# Mutating a nanobody against a helix-turn-helix regulator

The target is a helix-turn-helix transcriptional regulator from Bacillaceae: MVHYEPSSFHLIREIKRMMTEKEYYFLLRRKKKITHIEIAKHIGCSQSLISRYERGNSDMSKIKIEKYRSYIDQK

The starting nanobody, numbered sequentially along its chain: DVQLQESGGGLVQAGGSLRLSCAASGSIDSIDVVGWWRQAPGKEREFVARIFRSGSTMLADSVKGRFTISIDSAENTLALQMNRLKPEDTAVYYCFALRGRFYWGQGTQVTVSS

Folding the sequences together gives this model.
């Protein structure tokens, strides 16, 4: 039987285990089509900081990370 | 859709090595996550390794230090180098890709004899 495995509770949980939280939110932001400009405006930082943070080239403060994640979760 | 085709499976003695390859339709560099899962008889499938599009890799604890995951952009393939194989590595190995949704290959059998 040829079978694509669509999303399921078990599969979703396993996907989360194979990603860091940073990677998970990068994918979720892109799936929800949230731009760097949009989220940088919400957080009060430059879009280049968001881009560098997501690529692992710079860090963000704990507060900025919380706002970044909360914004993506709520959209 | 992403089409995935695994190759490189086979029978190998414990302590030996195998290299699995996965050919992808379309550019592998455009895929958000590519990697390998495996399923042994009577068990749930198990995460093995993956590469995130930033180049970040992750391997399951059970294979760290023995397996290496890589992308060959010129050949548009994902590879899994498996060294110091153990009988418990016996499984069907599936290539997977995440691009909008989850895609799986048909699997390749790896059998490690003691």
């Amino acid at each position: 039987m040829v079978h694509y495995e669509p999303s399921s509770f078990h599969l979703i949980r396993e996907i989360k285990r194979m990603m860091t939280e940073k990677e998970y939110y990068f994918l979720l932001r892109r799936k929800k089509k949230i731009t760097h400009i949009e989220i940088a405006k919400h957080i009060g930082c430059s879009q280049s900081l968001i881009s560098r943070y997501e690529r692992g080239n710079s860090d963000m403060s704990k507060i900025k990370i919380e706002k970044y994640r909360s914004y993506i979760d709520q959209k | 859709d992403v089409q995935l085709q695994e190759s490189g499976g086979g029978l190998v003695q414990a302590g030996g090595s195998l290299r699995l390859s996965c050919a992808a339709s379309g550019s592998i560099d455009s895929i958000d996550v590519v990697g390998w899962w495996r399923q042994a008889p009577g068990k749930e499938r198990e995460f093995v390794a993956r590469i995130f599009r930033s180049g970040s890799t992750m391997l399951a604890d059970s294979v760290k230090g023995r397996f290496t995951i890589s992308i060959d952009s010129a050949e548009n393939t994902l590879a899994l180098q498996m060294n110091r194989l153990k009988p418990e590595d016996t499984a069907v190995y599936y290539c997977f890709a995440l691009r909008g949704r989850f895609y799986w290959g048909q699997g390749t059998q790896v059998t490690v004899s003691s």

Every structure and outcome here is computed from a prediction of the interface, not measured.

1. We begin with R50H, in the binder's CDR2. The starting design has no reliable pose, so we cannot say what Arg50 touches. The variant scores below the start, which remains the running best. It too cannot be placed reliably, so no contacts explain the difference.

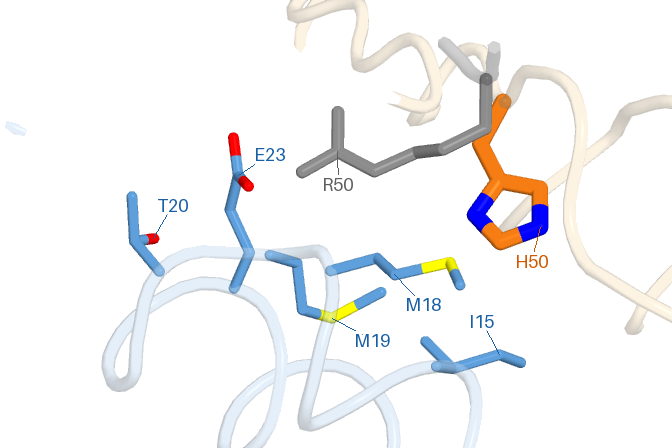
R50H is shown with the old side chain in gray, the new one in orange, and target residues including Met18, Met19 and Glu23 in blue. Throughout, dashed lines are the polar contacts of just the one model drawn; the text follows the consensus of the predictions, so the two can differ.

2. Next is G55R, also in CDR2, where the glycine's contacts are likewise unknown. Predicted binding is improved, and this becomes the running best. A credible pose emerges, with binder Arg55 hydrogen-bonding to the backbone of the target's own Arg55. The long side chain may supply an anchor that glycine cannot.

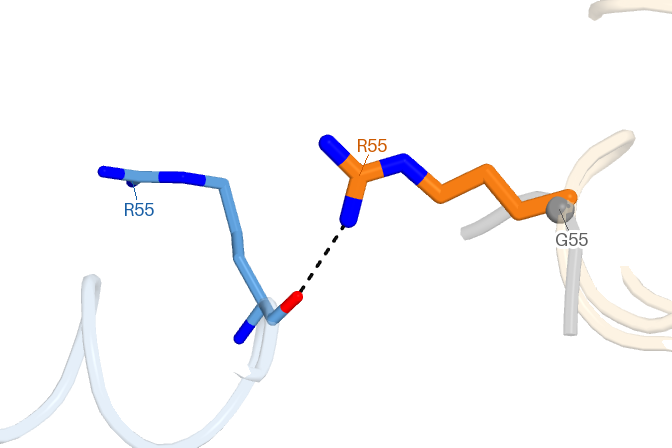
The binder's G55R is shown with target Arg55.

3. F52V+F96Y changes two binder rings: Phe52 lies against target Met19, Glu23, Phe26 and Leu27, and Phe96, in CDR3, against target Met18. The modelled interface deteriorates sharply, and both mutations are dropped. The pose becomes uncertain. Valine may cover too little surface, or tyrosine's hydroxyl may suit a greasy site poorly.

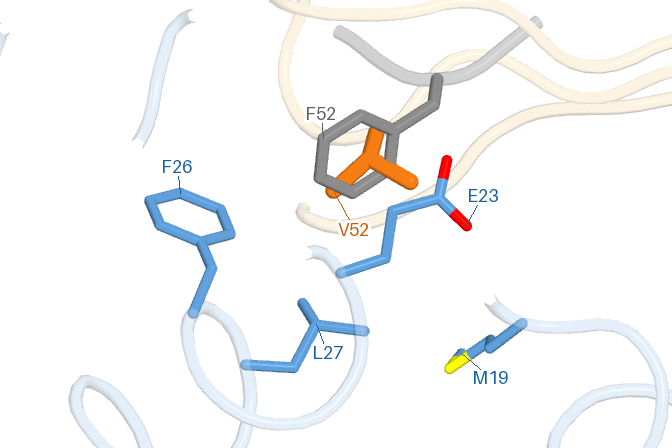
F52V is shown with target Met19, Glu23, Phe26 and Leu27.

4. R50K+F52N replaces the same Phe52 along with binder Arg50, which touches target Met18, hydrogen-bonds to its backbone and forms a salt bridge with target Glu23. The pair scores far below the running best. No dependable pose remains. Lysine keeps the charge but lacks arginine's spread of hydrogen-bond donors, while asparagine gives up the ring; either could matter.

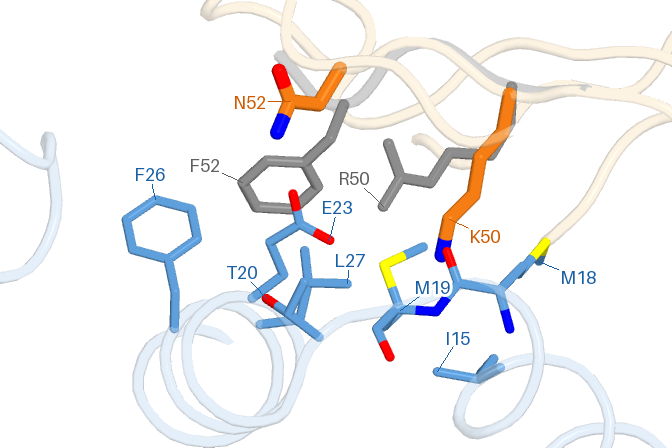
R50K+F52N is laid onto the earlier design's pose, with target residues including Met18, Glu23 and Phe26.

5. In M58F+L98I, binder Met58 starts against target Met18 and Met19, and binder Leu98 against target Ile15. The modelled interface improves, and we carry both mutations forward. Phe58 rests on target Met18, and Ile98 meets target Leu27. Binder Asp32 also reaches target Phe26, and binder Arg53 hydrogen-bonds to the backbone of target Glu54. The new hydrophobic shapes may seat the loops more comfortably.

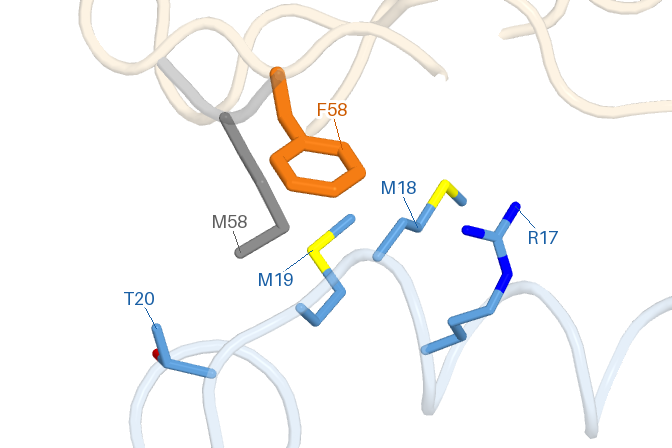
M58F is shown with target Arg17, Met18, Met19 and Thr20.

6. G100A+F102I alters CDR3, where Gly100 grazes target Lys31 and Phe102 covers target Leu11 and Ile15. Predicted binding is reduced, so the running best stands. Ala100 has no lasting contact, and Ile102 keeps only target Ile15. Thinner coverage of this hydrophobic helix face is a plausible cause, though the alanine may contribute.

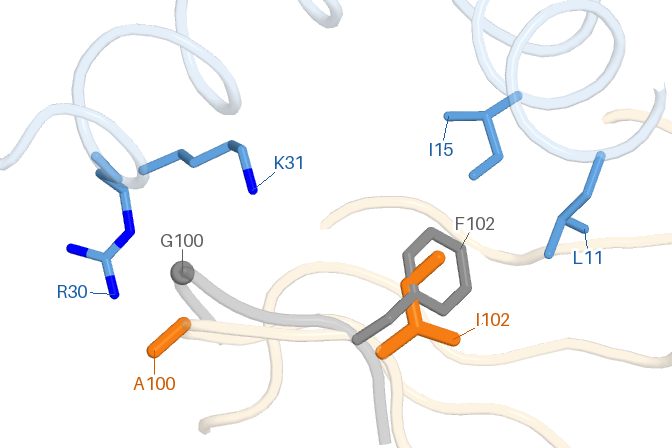
G100A+F102I is shown with target Leu11, Ile15, Arg30 and Lys31.

7. R99Y+R101E replaces two CDR3 arginines: Arg99 sits near the like-charged target Arg30, and Arg101 brushes target Glu5. This variant is predicted to bind more tightly and becomes the running best. Tyr99 only skims target Arg30, while Glu101 hydrogen-bonds to target Ser8 and lies against target Lys31 in a salt bridge. Probably the pair trades repulsion for attraction at a positive patch.

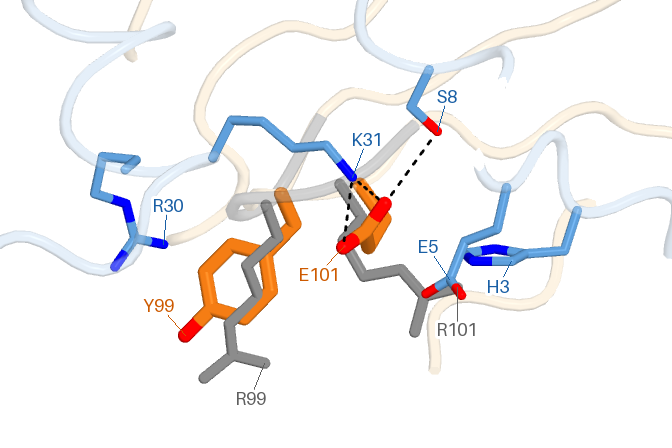
R99Y+R101E is shown with target residues including Ser8, Arg30 and Lys31.

8. With V33R+G100F we change Val33 in CDR1, which contacts target Met19 and Leu27, and binder Gly100, at the edge of target Arg30 and Lys31. The result is far inferior by the score and is discarded. The binder can no longer be placed with confidence. A charge among hydrophobic neighbours is a likely problem, although the added ring cannot be excluded.

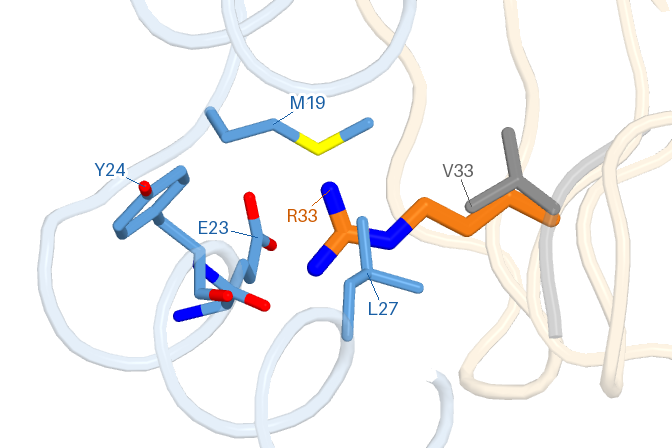
V33R is laid onto the earlier design's pose, with target Met19, Glu23, Tyr24 and Leu27.

9. Now take F52L+Y103N. Binder Phe52 rests on target Glu23, Phe26 and Leu27, while Tyr103, in CDR3, has no consistent target partner. Predicted binding is greatly reduced, and we keep neither mutation. Again the pose is unresolved. All three Phe52 replacements share this result, suggesting that its broad, flat ring matters, though none is tested alone.

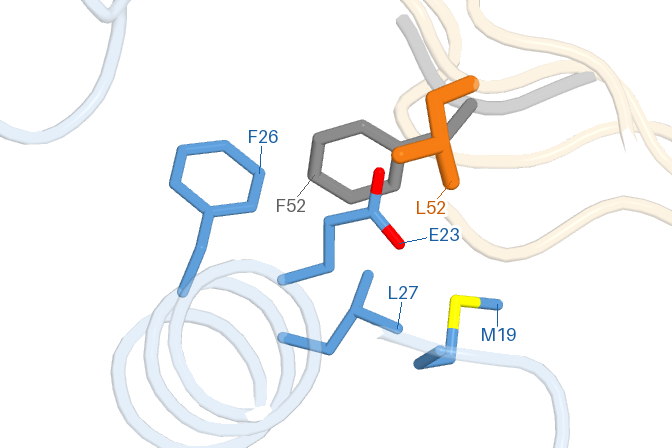
F52L is laid onto the earlier design's pose, with target Met19, Glu23, Phe26 and Leu27.

10. R50I+Y103L changes that same Tyr103 and binder Arg50, which now touches target Met19 while holding its links to the Met18 backbone and Glu23. This step scores below the running best. The pose shifts: Ile50 scarcely reaches target Met18, and binder Phe52 leaves target Phe26 and Leu27. New contacts, including binder Leu103 against target Val2 and Tyr4, apparently fail to compensate for this and for arginine's lost polar bonds.

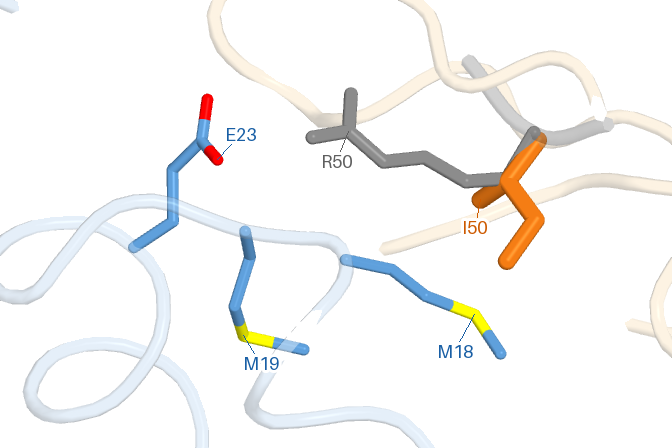
R50I is shown with target Met18, Met19 and Glu23.

11. R55K+G100K puts lysines at two lightly engaged sites: binder Arg55 grazes target Arg55, and binder Gly100 grazes target Arg30 and Lys31. The variant is predicted to bind more weakly and is set aside. Lys55 holds no stable contact, and Lys100 just reaches the same two positive residues. Repulsion there may outweigh a new contact between binder Asp32 and target Arg30.

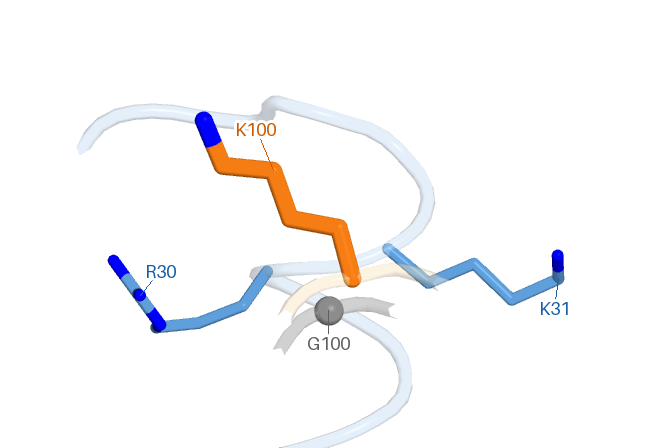
G100K is shown with target Arg30 and Lys31.

12. F58R+F102Y exchanges binder Phe58, on target Met18, and binder Phe102, now on target Leu11. The pair is superior by the score, and both mutations stay. Arg58 retains target Met18, Tyr102 spans target Leu11 and Ile15, and the binder's framework Trp37 joins in at Leu11. Broader coverage of this helix may explain the gain, with arginine's long hydrocarbon stem standing in for a ring.

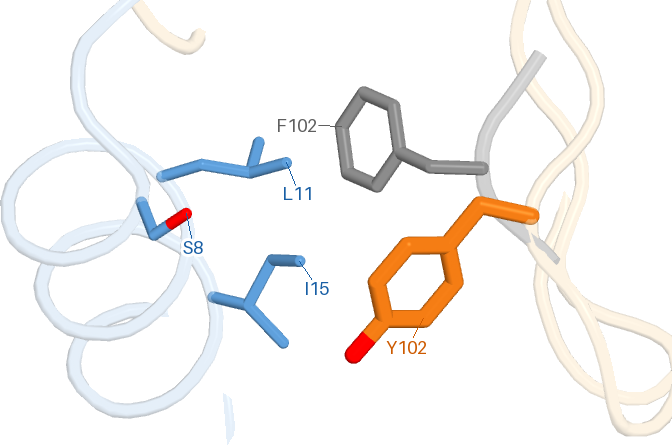
F102Y is shown with target Ser8, Leu11 and Ile15.

13. I98K+G100D introduces charges at binder Ile98, which contacts target Leu27, and binder Gly100, beside target Arg30 and Lys31. The modelled interface deteriorates greatly, leaving the running best unchanged. Neither new residue finds a steady partner, the pose moves, and binder Glu101 loses its salt bridge to target Lys31. Aspartate might seem suited to the positive patch, so lysine at a hydrophobic site is the likelier cause.

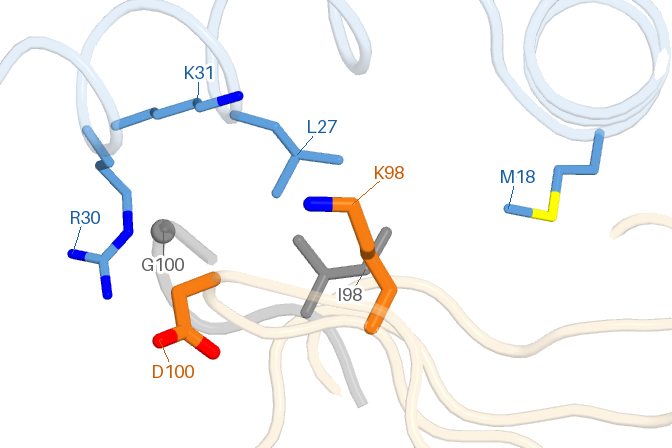
I98K+G100D is shown with target Met18, Leu27, Arg30 and Lys31.

14. I98A+G100A starts from the same two residues and contacts. It scores far below the running best. Ala98 hardly reaches target Leu27, Ala100 only brushes target Lys31, and binder Arg53 loses its bond to the backbone of target Glu54. Position 98 seems to need hydrophobic bulk, although G100A also appears in step 6 and may share the blame.

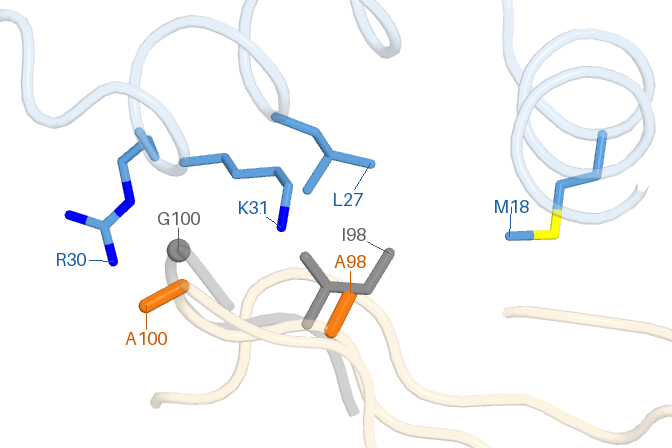
I98A+G100A is shown with target Met18, Leu27, Arg30 and Lys31.

15. Consider R53L+Y99A. Binder Arg53 leans on target Phe26 and hydrogen-bonds to the Glu54 backbone, while binder Tyr99 skims target Arg30. Predicted binding is reduced, and both mutations are dropped. Neither replacement keeps a lasting contact. Binder Arg55 takes over the backbone bond, but packing against target Met19 and Phe26 is lost, so Arg53 may help position its neighbours.

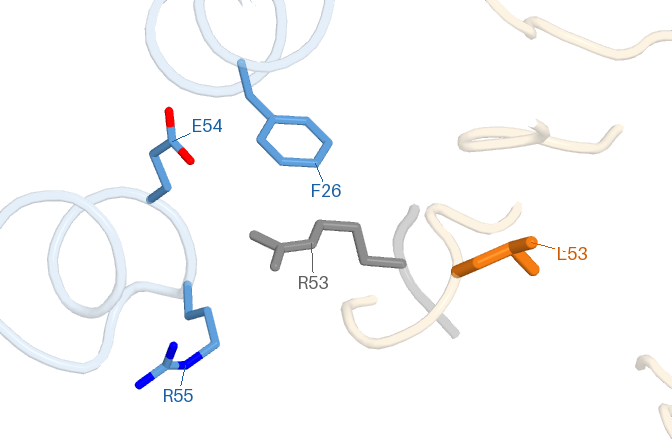
R53L is shown with target Phe26, Glu54 and Arg55.

16. V33L+G100H changes binder Val33, against target Met19 and Leu27, and binder Gly100, still grazing target Arg30 and Lys31. The variant scores above the running best and replaces it. Leu33 settles on target Met18, while His100 lies against target Arg30 and hydrogen-bonds to its backbone. Binder Asp32 also gains contact with that arginine, though binder Arg50 leaves target Met19. Fuller engagement of Arg30 may explain the improvement, but neither mutation is isolated.

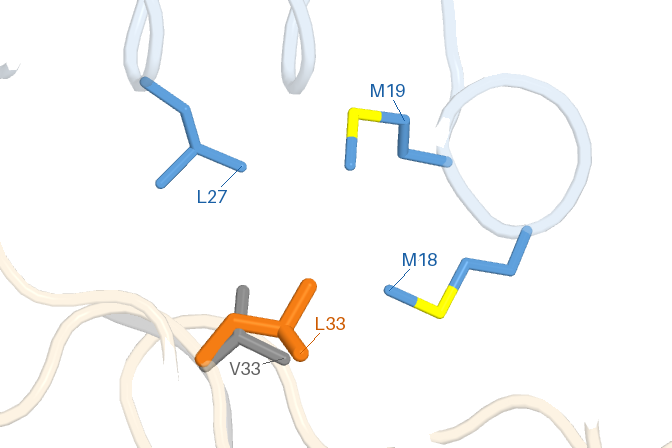
V33L is shown with target Met18, Met19 and Leu27.

The best design overall comes from step 16 and carries V33L+G55R+M58R+L98I+R99Y+G100H+R101E+F102Y. It scores far above the start, and its interface is confidently predicted.

Its sequence is: DVQLQESGGGLVQAGGSLRLSCAASGSIDSIDLVGWWRQAPGKEREFVARIFRSRSTRLADSVKGRFTISIDSAENTLALQMNRLKPEDTAVYYCFAIYHEYYWGQGTQVTVSS

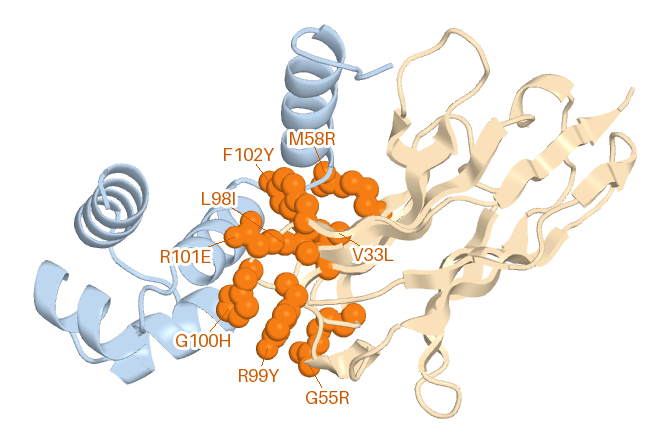
The whole final complex has the target in pale blue, the binder in pale orange, and side chains that differ from the start as orange spheres.

What does this target want from a binder? The predictions favor hydrophobic cover for its helices. Target Phe26 and Leu27 suit an aromatic ring at binder position 52, with a bulky aliphatic residue at 98 also meeting Leu27. Target Leu11, Ile15 and Met18 are covered by binder Leu33, Phe96 and Tyr102, together with framework Trp37, Phe47 and Trp104.

Around that core, the predictions favor arginines in CDR2. Binder Arg50 pairs with target Glu23 and bonds to the Met18 backbone, while binder Arg53 bonds to the target backbone at Glu54, and binder Arg58 at Arg17 and Met18. Target Arg30 and Lys31 suit acidic partners, here binder Asp32 and Glu101, with a hydrogen-bonding histidine at 100.

Since most mutations come in pairs, the cautions are inferences. The predictions favor keeping binder Arg50, Phe52 and Arg53, and avoiding charge at 33 or 98, smaller side chains at 98 or 102, and arginine or lysine at 99 to 101.